A minibinder against a bacterial methylated-DNA--protein-cysteine methyltransferase

The binder covers a surface of helices and neighbouring loops, largely in the C-terminal part of a bacterial methylated-DNA--protein-cysteine methyltransferase, a DNA repair protein. Nothing here is measured in the laboratory: the structures and all effects on binding are computed predictions.

Target sequence: MRFTYHAMSSPVGLLFLARSERGLRYLEYMDRKSLKRMIASHAAAAPGATWEPSLLALKPAVDQLEEYFNGMRTEFSLALDPVGSDFQRAVWKELLKIPYAETRAYGEIGRAIGQPKAARAVGLANNQNPIAIIVPCHRVIGASGSLTGYGGGLQRKKWLLQHELRFGLPAGKAGELFGGTPARGTPKRSGR

Starting binder, 63 residues: MKFPFSDFTIEEVEKIIKAFEKKLGERMAKALRLKIWILSQEPKHRKELNEFIRKAKKEVIGQ

Helix 2 of the binder supplies most of the starting contacts, lying against target L161, L165, L169 and F178. Helices 1 and 3 meet the target around A174 and L177, and the loop after helix 2 reaches target Q155 and K158. Every edit is in the binder, and residues numbered 100 or above belong to the target. Each round starts from the baseline, the best design up to that point, and is compared with it.

Round 1 tests R27E/K35R in helix 2, where R27 forms a salt bridge with target E102 and a hydrogen bond to the G168 backbone, and K35 rests on F178. The variant is far inferior by the score and cannot be placed reliably on the target. A glutamate facing E102 probably turns attraction into repulsion, although K35R may share the blame.

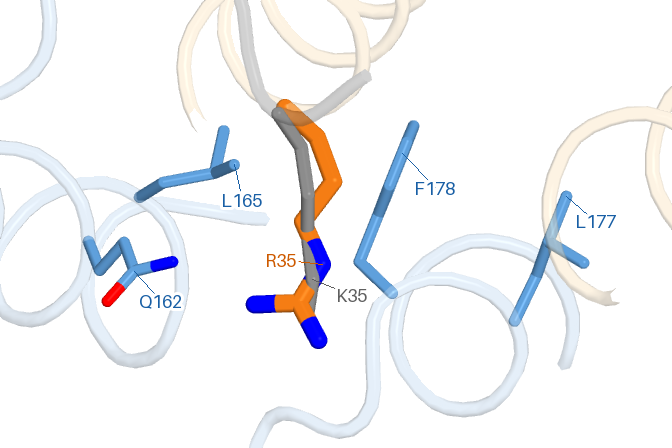
K35R beside target Q162, L165, L177 and F178, with the old side chain gray, the new one orange and target residues blue. Only one of the repeated predictions is pictured each time, with dashes for its possible hydrogen bonds; a bond that most other predictions lack is treated as absent in the text.

Round 2 shortens two hydrophobic side chains with L24V/I38V. L24 in helix 1 contacts target A174, and I38 in helix 2 sits against K158, L161 and Q162. The result is inferior, with an uncertain binding mode. Valine may be too short to fill one or both sites.

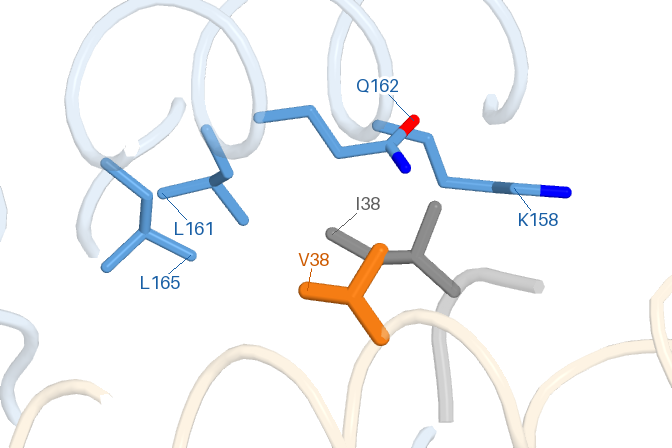
I38V with target K158, L161, Q162 and L165.

In round 3, E42D alters a loop residue that hydrogen-bonds to target Q155 and pairs with K158. The score is essentially unchanged, and the edit is not kept. Aspartate loses the hydrogen bond but retains the salt bridge, which suggests that charge matters more here than reach.

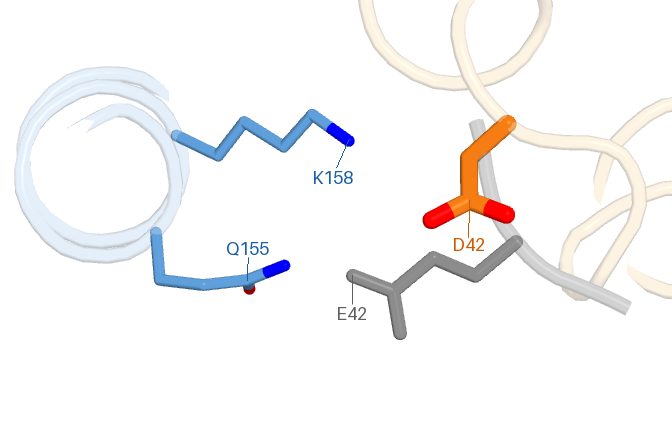
E42D with target Q155 and K158.

Round 4, E42K/A56S, reverses that charge and changes a helix 3 alanine that grazes target L177. This pair is inferior to the baseline and yields no dependable complex. Repulsion between the new lysine and target K158 is a likely cause, though the serine is not tested separately.

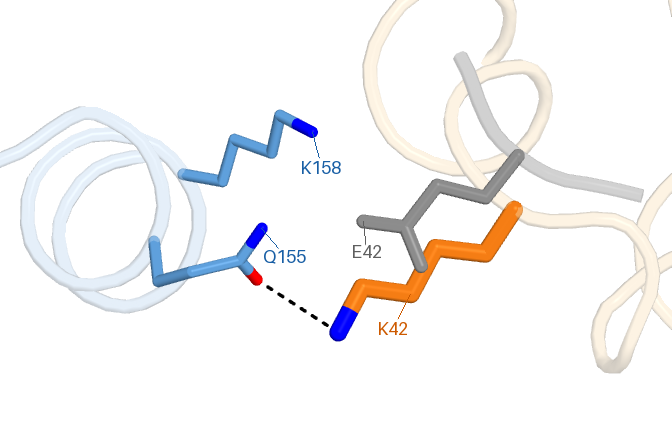
E42K with target Q155 and K158.

Round 5 makes R54K at a helix 3 position with no lasting target contact. The variant scores about level with the baseline and is set aside. Lysine also stays clear of the target. Binder W37 gains a hydrogen bond to the target G145 backbone, with no evident benefit.

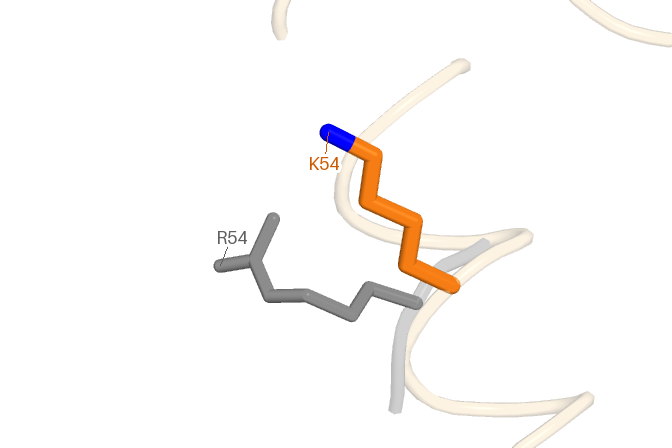
R54K, with no target residue near enough to draw.

Round 6 combines I38D/K55F, replacing the isoleucine that meets target K158, L161 and Q162 and a helix 3 lysine that lies on L177. By the score it is far inferior, and its placement is unresolved. Burying a carboxylate against L161 would be costly even with K158 nearby, but the effect of K55F is unknown.

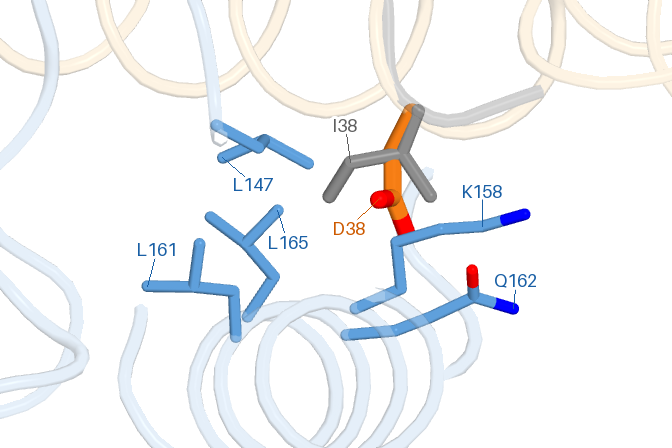
I38D, laid onto the earlier design's pose, with target L147, K158, L161, Q162 and L165.

Round 7 introduces R27T/A31W. R27 engages target E102 and G168, while A31, one helical turn along, fits against L169 and F178. The design proves far inferior, with no trustworthy contacts to inspect. Threonine probably cannot reach the arginine's partners, and tryptophan may be too large for the alanine's space.

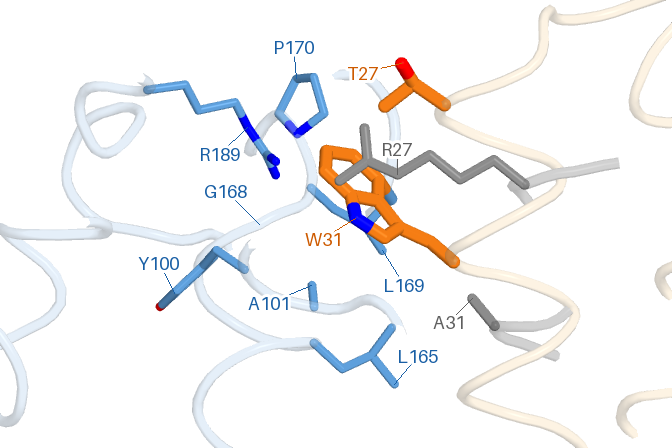
R27T/A31W with target Y100, A101, L165, G168, L169 and P170.

Round 8 tries I38Y/K55L, again changing the side chains that lie on target L161 and L177, respectively. It too is far inferior, and no clear binding mode emerges. All three replacements of I38 accompany a loss, consistent with a site fitted to isoleucine, although each comes with a second edit.

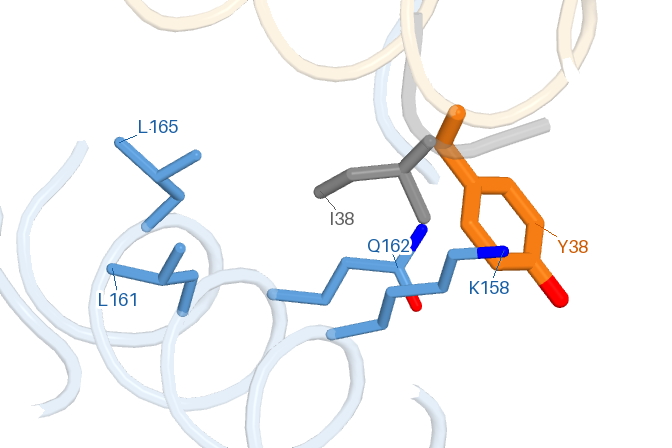
I38Y with target K158, L161, Q162 and L165.

In round 9, L32F enlarges a helix 2 residue that only brushes target F178. The score hardly moves, so leucine stays. Phenylalanine makes the same marginal contact. Binder R27 and W37 gain hydrogen bonds to the backbones of target Y100 and G145, respectively, and binder E59 replaces K55 against L177, apparently to no net effect.

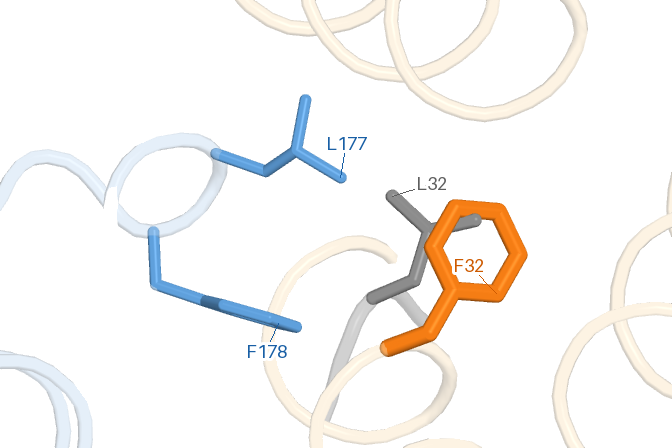
L32F with target L177 and F178.

Round 10 makes L32P at the same position on the edge of target F178. This variant is far inferior by the score and has no settled position on the target. Proline lacks the amide hydrogen that a helix needs, so it probably distorts the helix carrying most of the interface.

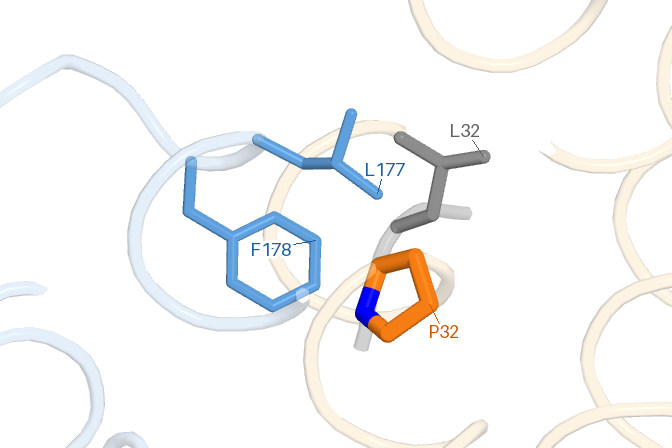
L32P with target L177 and F178.

Round 11 edits helix 1 with F20M/L24Y, where F20 lies against target L177 and L24 against A174. The pair is superior by the score and becomes the baseline. Y24 keeps the A174 contact, whereas M20 scarcely reaches L177. Binder K55 also leaves L177, and W37 gains its hydrogen bond to target G145. Tyrosine may cover the small A174 side chain more fully, but the contacts do not clearly explain the gain, and neither edit can be credited alone.

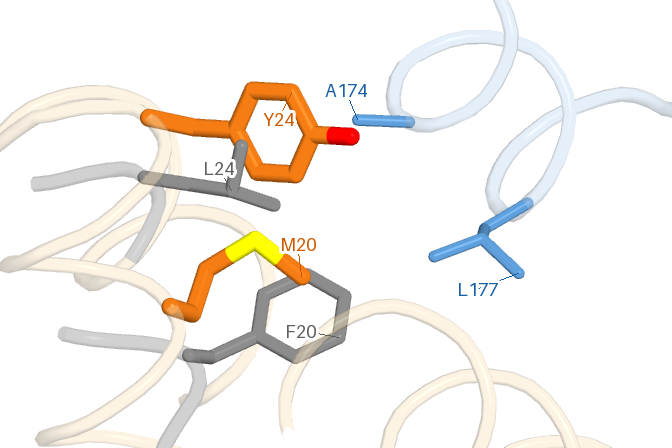
F20M/L24Y with target A174 and L177.

Round 12 applies L32Q to the new baseline, making the residue that skims target F178 polar. The outcome is far inferior, and the modelled complex is unreliable. So light a contact hardly accounts for the loss. Since phenylalanine is tolerated, position 32 may need a hydrophobic side chain to support the binder's own fold.

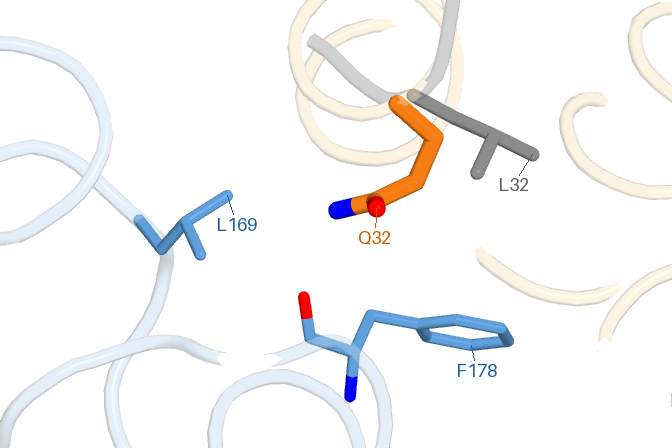
L32Q with target L169 and F178.

Round 13, M20D/Q41I, changes two residues in faint contact with the target, M20 at L177 and the helix 2 residue Q41 at L147. The variant is far inferior, and its contacts cannot be assigned. Aspartate may be poorly tolerated in a hydrophobic setting, or isoleucine may fit badly at the end of helix 2.

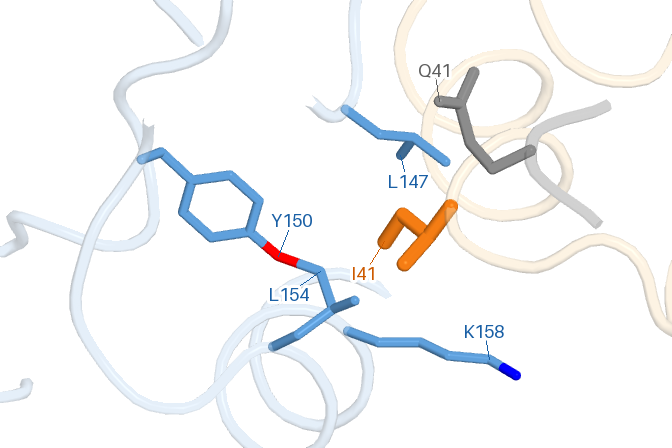
Q41I with target L147, Y150, L154 and K158.

In round 14, A31V/L34R alters the middle of helix 2. A31 faces target L169 and F178, and L34 lies in the patch around T103 and L165. A far inferior score follows, without a credible docked structure. Arginine would bring charge into a largely nonpolar site, and valine may crowd a close approach, so either edit could be responsible.

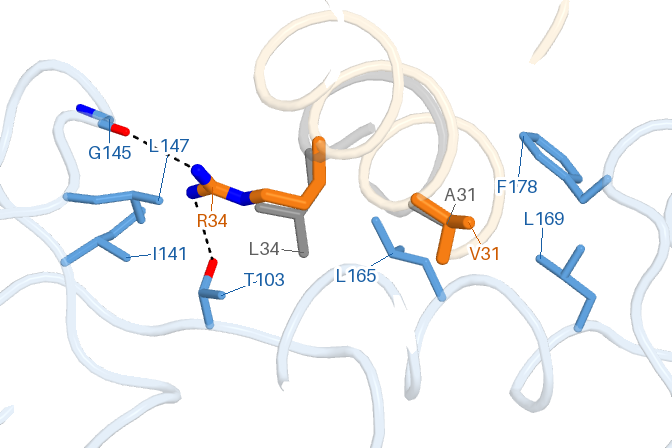
A31V/L34R with target T103, I141, L147, L165, L169 and F178.

Round 15 tests R27L/F52N. In this baseline R27 hydrogen-bonds to the target G168 backbone, and F52 in helix 3 covers L177 and F178. The design is far inferior, leaving its orientation in doubt. A leucine side chain cannot donate that bond and asparagine offers little nonpolar surface, so both edits plausibly contribute.

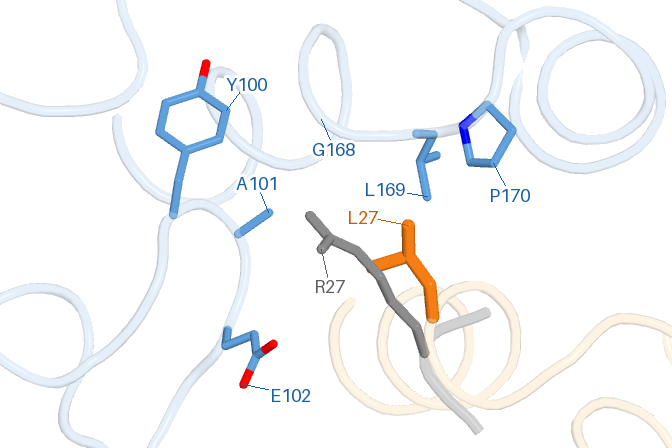
R27L with target Y100, E102, G168, L169 and P170.

Round 16 makes L32I/K35V around target F178, which L32 touches lightly and K35 both leans on and holds by a backbone hydrogen bond. This combination is also far inferior, with no convincing fit. Valine cannot supply the hydrogen bond, and two beta-branched residues close together may destabilize helix 2.

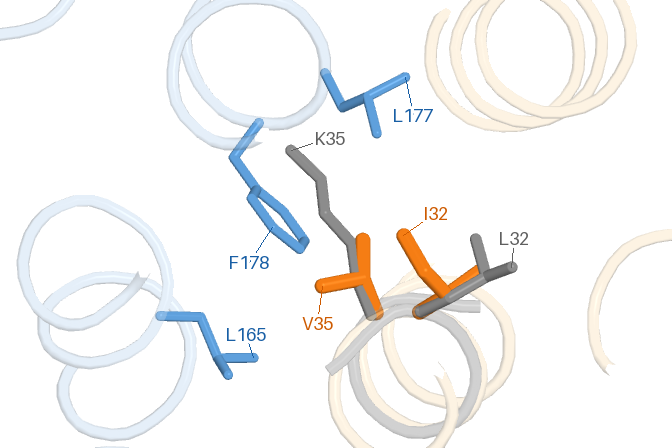
L32I/K35V with target L165, L177 and F178.

In round 17, H45D replaces a loop histidine that only just reaches target K158. The variant is far superior by the score and is carried forward. D45 forms a salt bridge with K158, the lysine that binder E42 also engages. Binder Q41 now hydrogen-bonds to the target L147 backbone and settles against L147 and L154, while W37 loses its hydrogen bond to G145. The added charge pair probably anchors the loop and helps seat the adjoining end of helix 2.

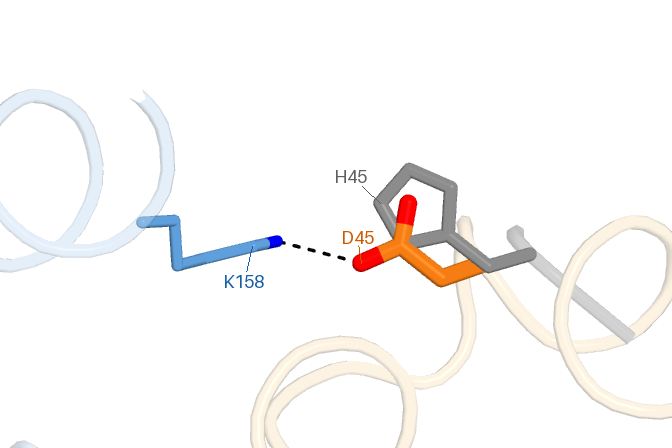
H45D with target K158.

Round 18 tries R27K, keeping the positive charge of the residue that hydrogen-bonds to the target G168 backbone. Against the updated baseline it is far inferior. Lysine makes only glancing contact with E102, G168 and L169. Further along the helix, binder W37 loses target S144, and Q41 loses its hydrogen bonds to the G145 and L147 backbones. Charge alone thus seems insufficient, and arginine's reach and guanidinium group may hold the whole helix in register.

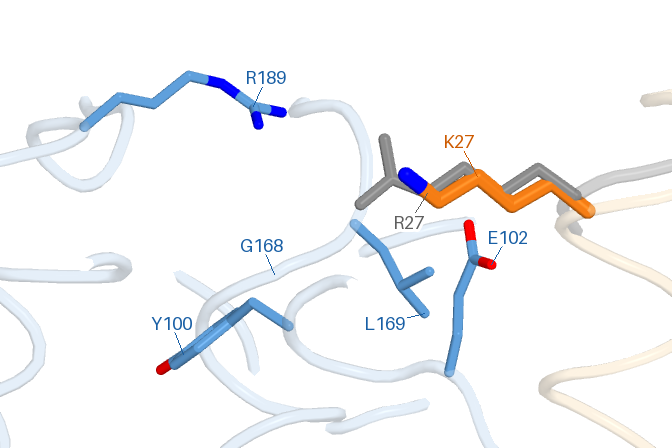
R27K with target Y100, E102, G168, L169 and R189.

The best design overall is that of round 17, carrying F20M/L24Y/H45D. It is far superior to the start by the score, and its interface is predicted with confidence.

Final sequence: MKFPFSDFTIEEVEKIIKAMEKKYGERMAKALRLKIWILSQEPKDRKELNEFIRKAKKEVIGQ

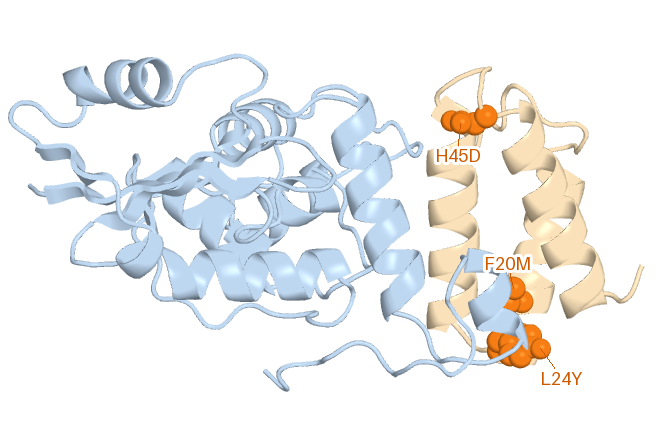
The whole final complex, with the target pale blue, the binder pale orange and the side chains changed by F20M/L24Y/H45D as orange spheres.

The predictions favor a binder whose helix 2 presents a closely fitted, mostly nonpolar face. M28 and a small A31 meet target L169 and F178, L34 meets T103 and L165, I38 meets K158, L161 and Q162, and W37 covers I141, S144 and G145. The long K35 side chain and aromatic F52 lie on target F178, and Y24 on A174 is favored in combination with M20. Support for these positions comes from paired edits or, for M28 and W37, from modelled contacts alone.

Polar contacts flank this face, and single edits give the clearest evidence for them. At one end, the predictions favor arginine at binder position 27, bonded to the target G168 backbone. At the other, they favor aspartate at 45 facing target K158, alongside either acidic residue at 42, with Q41 bonding to the target backbone nearby. They disfavor lysine at 27 and proline or glutamine at 32. Less certainly, they also argue against charge at 20, 34 or 38, a positive residue at 42, added bulk at 31, a change of size at 38, and shorter side chains at 35 or 52.